Mutating a nanobody against a head decoration protein

The target was a head decoration protein from Oxalobacteraceae, possibly a single domain of it. Its site combined a helical stretch near the amino terminus, strands bearing hydrophobic side chains, and an aspartate-rich segment.

Target sequence: MTDYTKAAARADASLRRKGGLVTLRRETQPDYDPGTGGPVPGTGGQADYIGTGVKLNYNQDDIDGTLIKQGDQQLLLSPLQRDGTKMPTPSTSDTVLIGAKAYTIADVINLEPTDVALLYTLQLRGV

Starting nanobody: QVQLVESGGGLVQPGGSLRLSCVASGFTGSFIGMNWFRQAPGKEREFVAGVITIFDVTYYADSVKGRFTVSRDDAKNTVYLQMNSLKPEDTGVYYCKRIGVSLSKILWGQGTQVTVSS

Predicted structure:
């Protein structure tokens, strides 16, 4: 286990103590078959990645009404899923589910000083 | 206006020590953490060390592990880089970078020069 892998595990452990269950929901479009002009059966779908995170409010100094809007929330998301496997790097096309609420992702900042993610920070916006 | 200011650089002999400071002035928001980077002449900026302050997690590049230590003083809104057993290869401009709120809000300091020569 490398030093960065150990740091990611420590960040995950801290999030498990301070935060709660977070679902990253990814929709994948089916592959297209140019021969038929339609989707390849069995490709595409919805994948849920179950992890841990904590929501924080943005500082009022950060809210500018354009990039970071009033009501946006920051999610600190573990680099690991609840089962210990890697949390896929979030994208702005993914959906975040926390409890009964869904959020869109306005921005993602990956804390990855090398090729190992230590923490994801997501700008969440309510649907 | 939020600014990051590095200080504590200087000229030091091999085997010596320096302590760098990164002070965030005009900042009143959440402080997730801080990374230190360095850039030698003709080279790309490279990661050195960092801390996720809210989780108290530190992490280091292999080239500095065991010699450098990140610490902080939250009352002063300051992150430190204690550099021990300095080598000529540690020479460069050292920058701090706030771990982000958004890509548009990522802040870099202006840098502090560290020179290690005999």
């Amino acid at each position: 286990m490398t030093d960065y892998t150990k740091a990611a595990a420590r960040a995950d452990a801290s999030l498990r103590r301070k935060g709660g269950l977070v679902t990253l929901r990814r929709e994948t479009q089916p592959d297209y078959d140019p021969g038929t002009g339609g989707p390849v059966p069995g490709t595409g779908g919805q994948a849920d990645y179950i992890g841990t995170g904590v929501k924080l409010n943005y500082n009022q100094d950060d809210i500018d009404g354009t990039l970071i809007k009033q009501g946006d929330q920051q999610l600190l998301l573990s680099p690991l899923q609840r089962d210990g496997t890697k949390m896929p790097t979030p994208s702005t096309s993914d959906t975040v589910l926390i409890g009964a609420k869904a959020y869109t992702i306005a921005d993602v900042i990956n804390l990855e000083p090398t090729d190992v993610a230590l923490l994801y920070t997501l700008q969440l916006r309510g649907v | 206006q939020v600014q990051l200011v590095e200080s504590g650089g200087g000229l030091v002999q091999p085997g010596g020590s320096l302590r760098l400071s990164c002070v965030a002035s005009g900042f009143t928001g959440s402080f997730i953490g801080m990374n230190w980077f360095r850039q030698a002449p003709g080279k790309e900026r490279e990661f050195v060390a960092g801390v996720i302050t809210i989780f108290d997690v530190t992490y280091y590049a292999d080239s500095v592990k065991g010699r450098f230590t990140v610490s902080r003083d939250d009352a002063k809104n300051t992150v430190y880089l204690q550099m021990n057993s300095l080598k000529p290869e540690d020479t460069g401009v050292y920058y701090c970078k706030r771990i982000g709120v958004s890509l548009s809000k990522i802040l870099w300091g202006q840098g502090t020069q560290v020179t290690v020569s005999s």

Both chains are numbered sequentially, without an antibody numbering scheme. All structures were computed and all binding outcomes inferred from them; nothing was measured. Mutations always refer to the nanobody, and each variant was built on and compared with the current lead, initially the starting design.

The first variant combined Phe55 to Tyr with Arg98 to Gln. Phe55, in CDR2, lay against the target's Ser14, Leu15 and Leu119, while Arg98, in CDR3, had no stable contact. The model suggested that the pair left affinity far lower. No reliable complex emerged, so any cost of putting a hydroxyl beside those leucines remained conjecture.

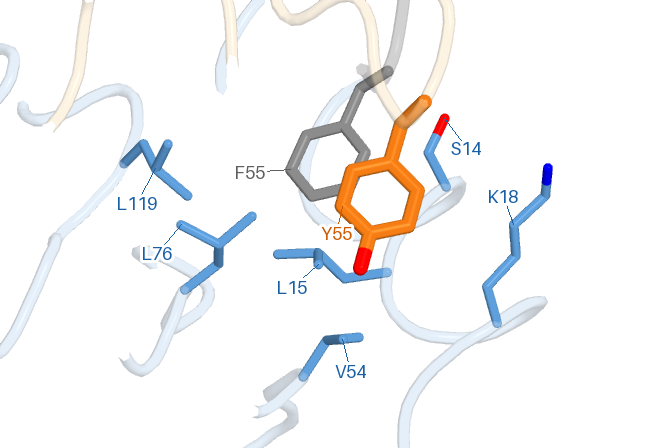
Phe55 to Tyr near target Ser14, Leu15 and Leu119, with the old side chain gray, the new one orange and target residues blue. These views use one predicted model apiece and draw its polar contacts as dashes; some don't hold up in repeat predictions, and the text doesn't count them.

Next came Tyr59 to Ile and Lys105 to Tyr. Tyr59, in CDR2, rested on the target's Tyr4, Ala7, Pro113 and Leu118, and Lys105, in CDR3, grazed its Asp62. This variant was expected to bind much worse. The model could not place it confidently, perhaps because isoleucine could not bridge helix and loop as the ring had.

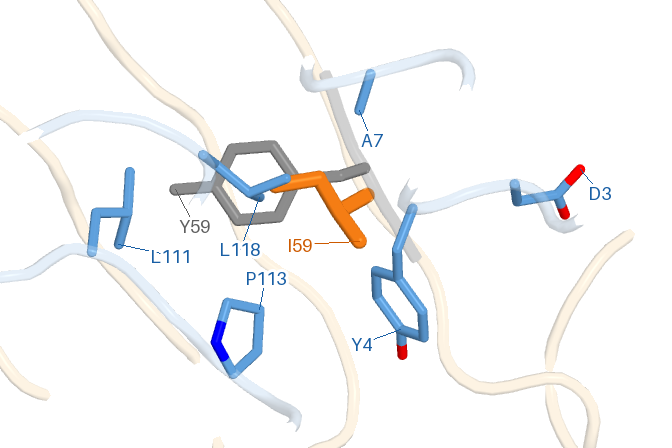
Tyr59 to Ile, with target Tyr4, Ala7, Pro113 and Leu118.

Tyr59 to Thr changed the same residue, alongside Gly29 to Ser in CDR1, where glycine had brushed the target's Asn59. The variant was predicted to bind far worse. Again the pose was uncertain, and the shared loss of Tyr59 pointed toward its ring, though neither variant isolated it.

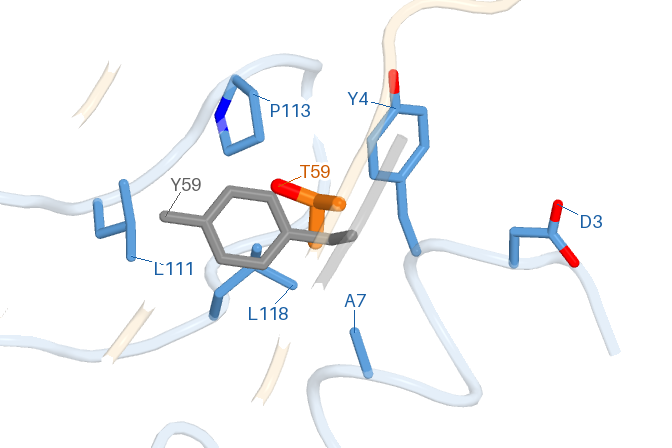
Tyr59 to Thr, with target Tyr4, Ala7, Pro113 and Leu118.

Arg98 to Lys was paired with Leu103 to His. The arginine had no lasting contact, whereas Leu103, in CDR3, sat on the target's strand residues Asp107 and Ile109. Predicted affinity was neither gained nor lost. His103 kept that packing and added hydrogen bonds to Asp107, Lys98 skimmed Asp62, and Phe55 left Leu119. The new bonds may merely have replaced bonds to water. The current lead stayed.

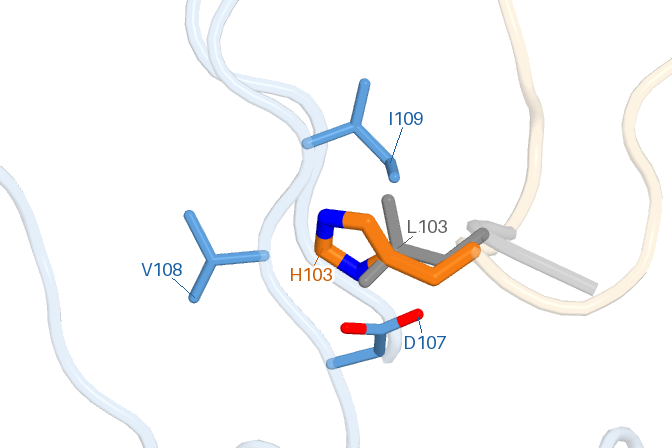
Leu103 to His beside target Asp107 and Ile109.

Ile54 to Val and Phe55 to Ala trimmed CDR2 where it met the target's Leu76 and its Ser14, Leu15 and Leu119, respectively. The model suggested that affinity stayed about where it was. Val54 retained Leu76, Ala55 touched Ala11, and their backbones hydrogen-bonded to Lys18 and Ser14. Bonds gained around target Asp61 may have offset packing lost by CDR3. The ring seemed dispensable here, but the variant was not kept.

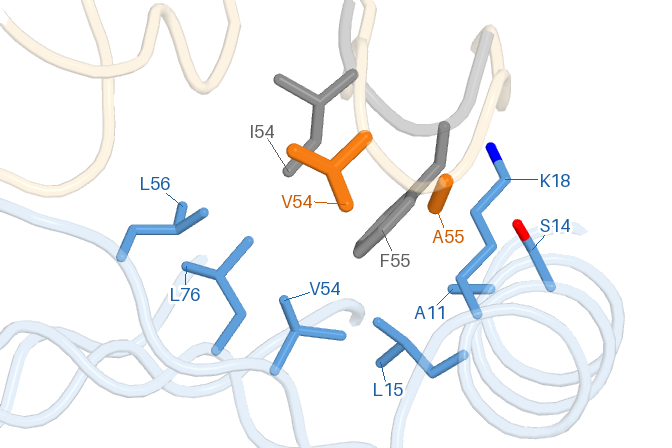
Phe55 to Ala and Ile54 to Val, with target Ala11, Ser14, Leu15, Lys18 and Leu76.

Thr28 to His replaced a CDR1 residue hydrogen-bonded to target Asp61, and Ser104 to Asn a CDR3 residue grazing target Leu67. This variant was expected to bind about equally well. His28 packed against Asp61 and bonded through its backbone to Asn59, while Asn104 settled on Leu67. It looked like an even exchange, and the current lead remained.

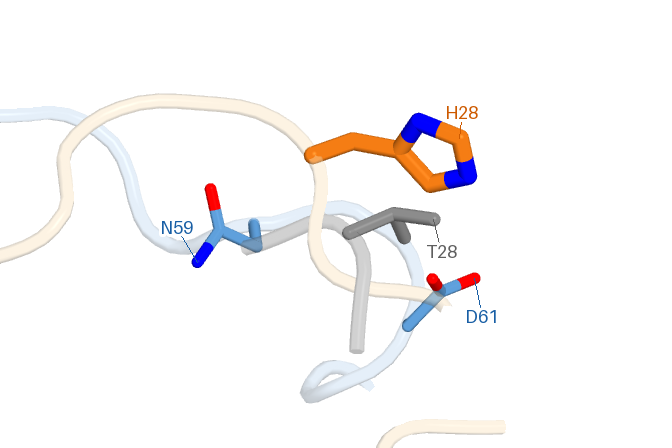
Thr28 to His near target Asn59 and Asp61.

Gly29 to Arg came with Val57 to Ile. The glycine had brushed target Asn59, and Val57, in CDR2, lay on the target helix at Ala7 and Arg10. The variant was predicted to bind better and became the current lead. Ile57 additionally reached Ala11, framework Phe47 gained Thr114, and Arg29 only skimmed Asp62. The extra carbon plausibly filled space over the small alanines, although arginine's charge may also have helped.

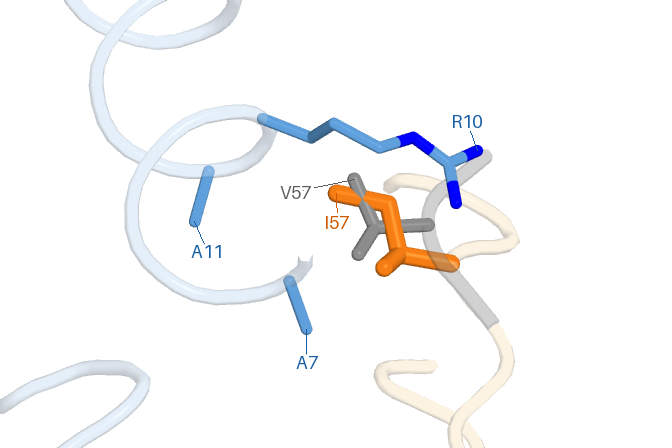
Val57 to Ile against target Ala7, Arg10 and Ala11.

In CDR3, Ile99 to Leu altered a contact with target Leu111, and Val101 to His a residue loosely surrounded by target Tyr58, Asp62, Ile68, Gln74 and Ile109. As a result, predicted affinity was lost. Leu99 kept Leu111, His101 hydrogen-bonded to Asp62, and Arg98 formed a salt bridge there. However, Phe47, Phe55 and Tyr59 lost Thr114, Ala11 and Pro113, respectively, suggesting a shift that cost more than it returned.

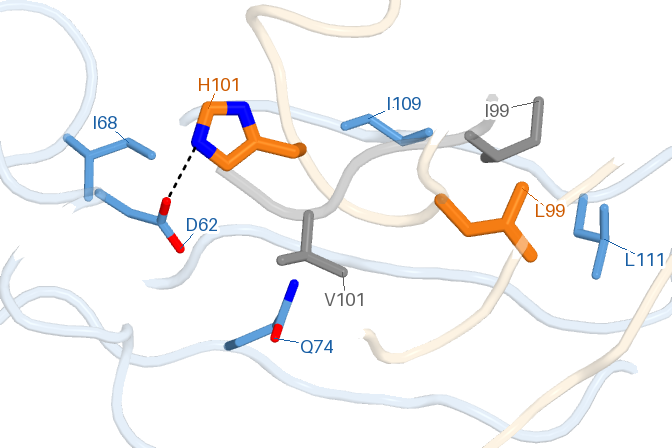
Val101 to His and Ile99 to Leu, with target Asp62, Ile68, Ile109 and Leu111.

Arg29 to Thr and Lys105 to Arg followed. Arg29 had only light contact with target Asp62, and Lys105 now had nothing steady. The model suggested higher affinity, and both mutations were carried forward. Arg105 formed a salt bridge with Asp64, packed against Asp62 and hydrogen-bonded to its backbone. Thr29 stayed peripheral, but neighboring Thr28 and Ser30 gained contacts with Asp61 and Asp62. Arginine's broad, positive tip likely suited this acidic segment, though the credit could not be divided.

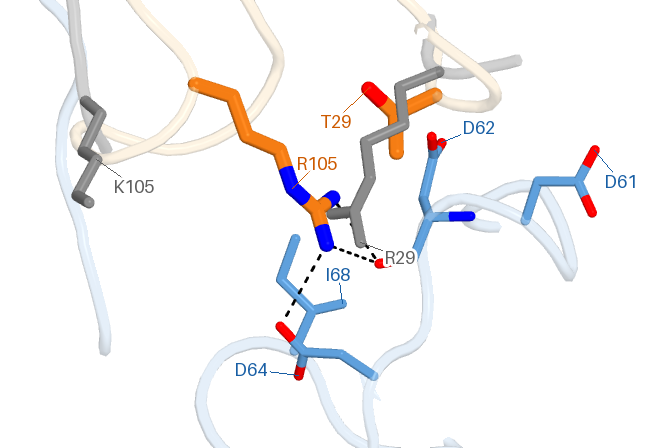
Lys105 to Arg and Arg29 to Thr, with target Asp61, Asp62, Asp64 and Ile68.

Ser30 to Asp was combined with Ile99 to Thr. Ser30 hydrogen-bonded to target Asn59 and Asp62, and Ile99 lightly touched target Ile109 and Leu111. This variant was expected to bind much worse. Asp30 lost those bonds, Thr99 only grazed Leu111, and Thr28 and Phe55 lost packing, although Arg105 gained a salt bridge to Asp62. Repulsion from the aspartates and a polar group beside a hydrophobic strand were both plausible causes.

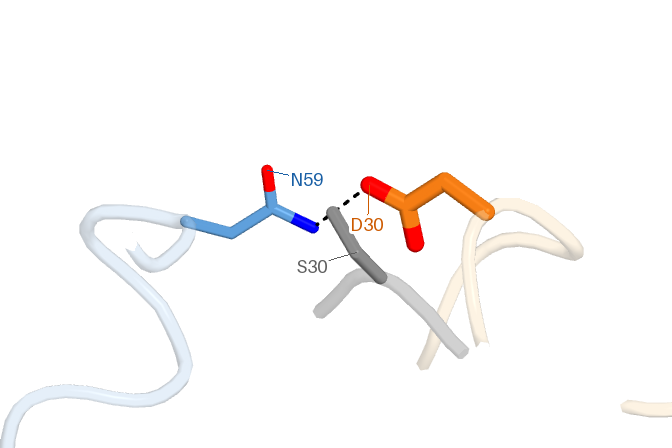
Ser30 to Asp near target Asn59, with the old binder laid onto the new pose.

Thr28 to Phe and Ser30 to Gln changed the residues resting on target Asp61 and bonding to target Asn59 and Asp62. The variant was predicted to bind about as well, and the current lead stayed. Phe28 found no stable partner, Gln30 made only glancing contacts, and Arg105 again bridged to Asp62. Since serine's bonds proved expendable, their loss alone seemed unlikely to explain the Asp30 result.

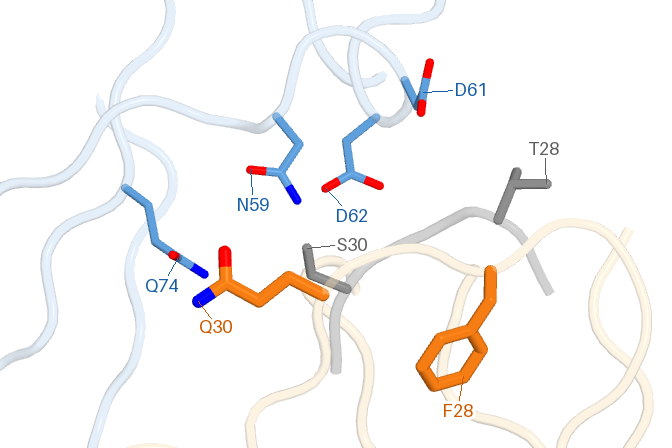
Ser30 to Gln and Thr28 to Phe, with target Asn59, Asp61, Asp62 and Gln74.

In CDR2, Ile57 to Thr replaced the side chain covering target Ala7, Arg10 and Ala11, and Thr58 to Trp a residue whose backbone bonded to Arg10. Much predicted affinity was lost. Thr57 no longer reached Ala11, while Trp58 kept the backbone bond. Valine had also fallen short of Ala11, so threonine's polarity or tryptophan's bulk may have added to the cost.

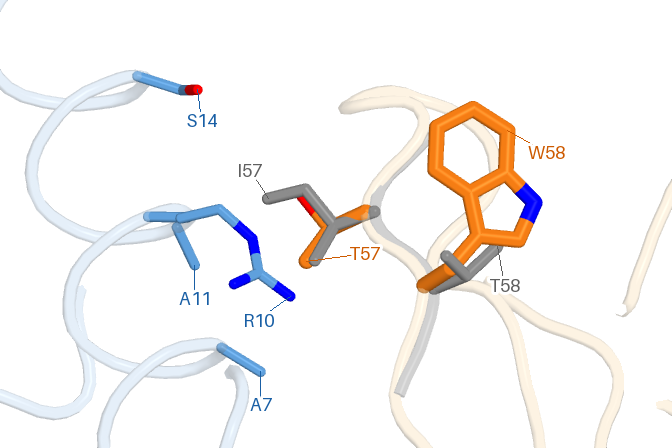
Ile57 to Thr and Thr58 to Trp, with target Ala7, Arg10 and Ala11.

Phe31 to Tyr changed a CDR1 residue without a steady contact, and Ser102 to Ile a CDR3 residue skimming target Ile68, Asp107 and Ile109. The model suggested that affinity rose, making this the current lead. Tyr31 remained unengaged, but Ile102 packed against Leu67, Ile68, Asp107 and Gln123. Ile99, Leu103 and Arg105 also gained contacts, while some packing on Asp62 and Leu119 disappeared. Filling a partly hydrophobic patch was the likeliest explanation, though Ile102 was not tested alone.

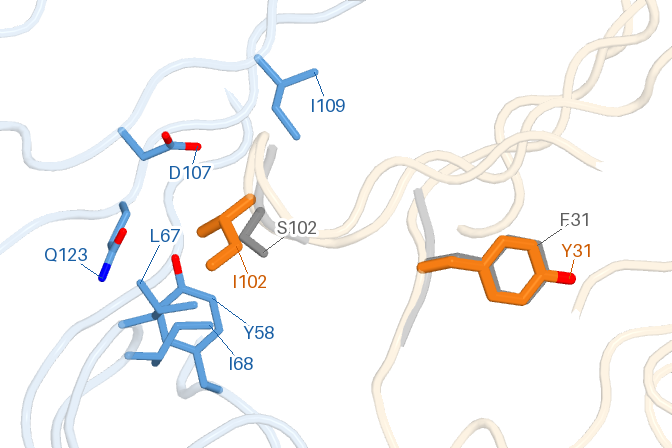
Ser102 to Ile and Phe31 to Tyr, with target Leu67, Ile68, Asp107 and Gln123.

Phe55 to Tyr returned, now with Arg105 to Met. Phe55 lay on target Ala11, Ser14 and Leu15, while Arg105 engaged target Asp62, Asp64 and Ile68. This variant was predicted to bind worse. Tyr55 lost Ala11, and Met105 retained only Ile68. Removing the salt bridge and hydrogen bond offered a ready explanation, but tyrosine had now accompanied two predicted declines.

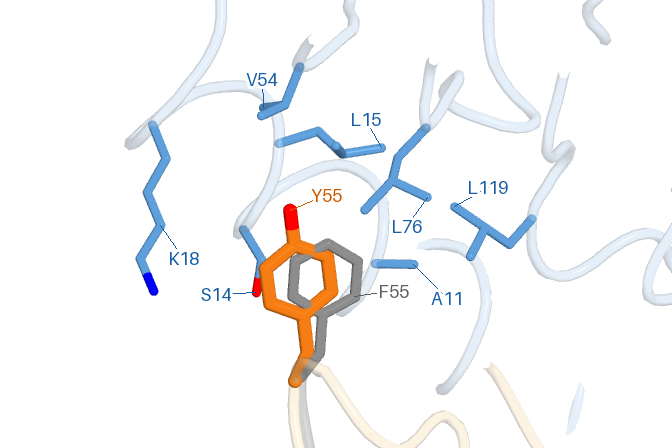
Phe55 to Tyr, with target Ala11, Ser14 and Leu15.

Ile52 to Leu was joined by Tyr59 to Glu. Ile52, in CDR2, contacted target Leu111 and Leu119, and Tyr59 still spanned target Tyr4, Ala7, Pro113 and Leu118. The variant was expected to bind far worse. As with the other Tyr59 replacements, no trustworthy pose emerged. Glutamate presumably removed the ring's packing while bringing charge into a nonpolar patch.

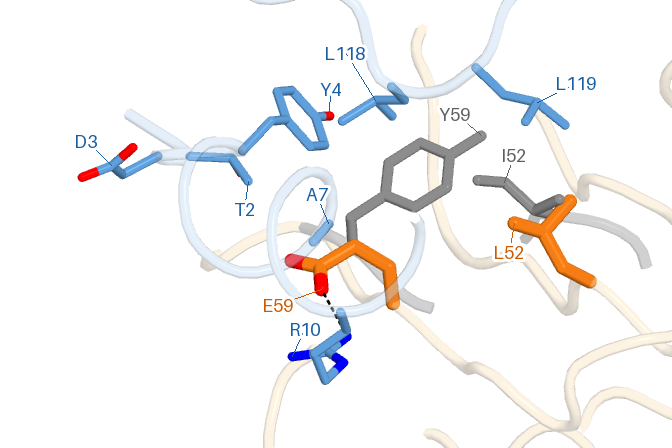
Tyr59 to Glu and Ile52 to Leu, with target Tyr4, Ala7, Leu118 and Leu119.

Ile52 to Leu was also tried with Leu103 to Lys, changing the contacts with target Leu111 and Leu119 and with target Asp107 and Ile109, respectively. Predicted affinity fell sharply. Leu52 lost Leu119, and Lys103 kept its packing and backbone bond at Asp107 but left Ile109. Ser30 lost its hydrogen bonds, while Tyr31 and Ile32 found Gln74 and Leu76. Poorer coverage of the hydrophobic strands may have shifted the binder.

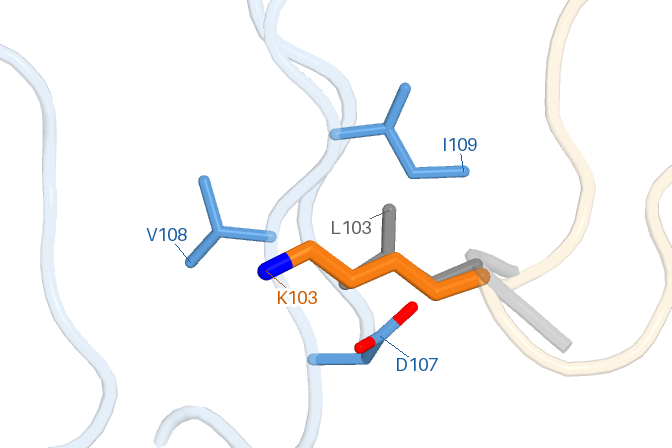
Leu103 to Lys beside target Asp107 and Ile109.

The best design overall carried Gly29 to Thr, Phe31 to Tyr, Val57 to Ile, Ser102 to Ile and Lys105 to Arg. It was predicted to bind far better than the start, with a confidently modelled interface.

Final nanobody: QVQLVESGGGLVQPGGSLRLSCVASGFTTSYIGMNWFRQAPGKEREFVAGVITIFDITYYADSVKGRFTVSRDDAKNTVYLQMNSLKPEDTGVYYCKRIGVILSRILWGQGTQVTVSS

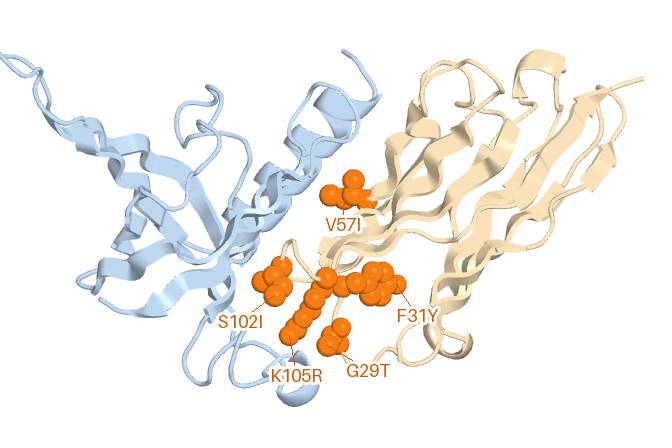
The final complex, with the target pale blue, the binder pale orange and side chains differing from the start as orange spheres.

For this target, the predictions favored broad hydrophobic coverage, with the caveat that mutations always came in pairs. Binder Tyr59 and Phe47 covered target Tyr4 and Pro113, and every replacement of Tyr59 accompanied the loss of a confident pose. Isoleucine was favored at binder position 57 over the helix alanines, at 52 against Leu111 and Leu119, and at 102 beside Leu67 and Ile68. Position 103 accepted leucine or histidine, both of which covered target Ile109. The acidic segment favored binder Arg105 beside Asp64, while framework Lys65 paired with target Asp3. Positions 28 and 30 tolerated larger neutral residues.

The predictions argued against aspartate at binder position 30, threonine at 57 or 99, tyrosine at 55, leucine at 52 and lysine at 103, and against trading established packing for an added hydrogen bond.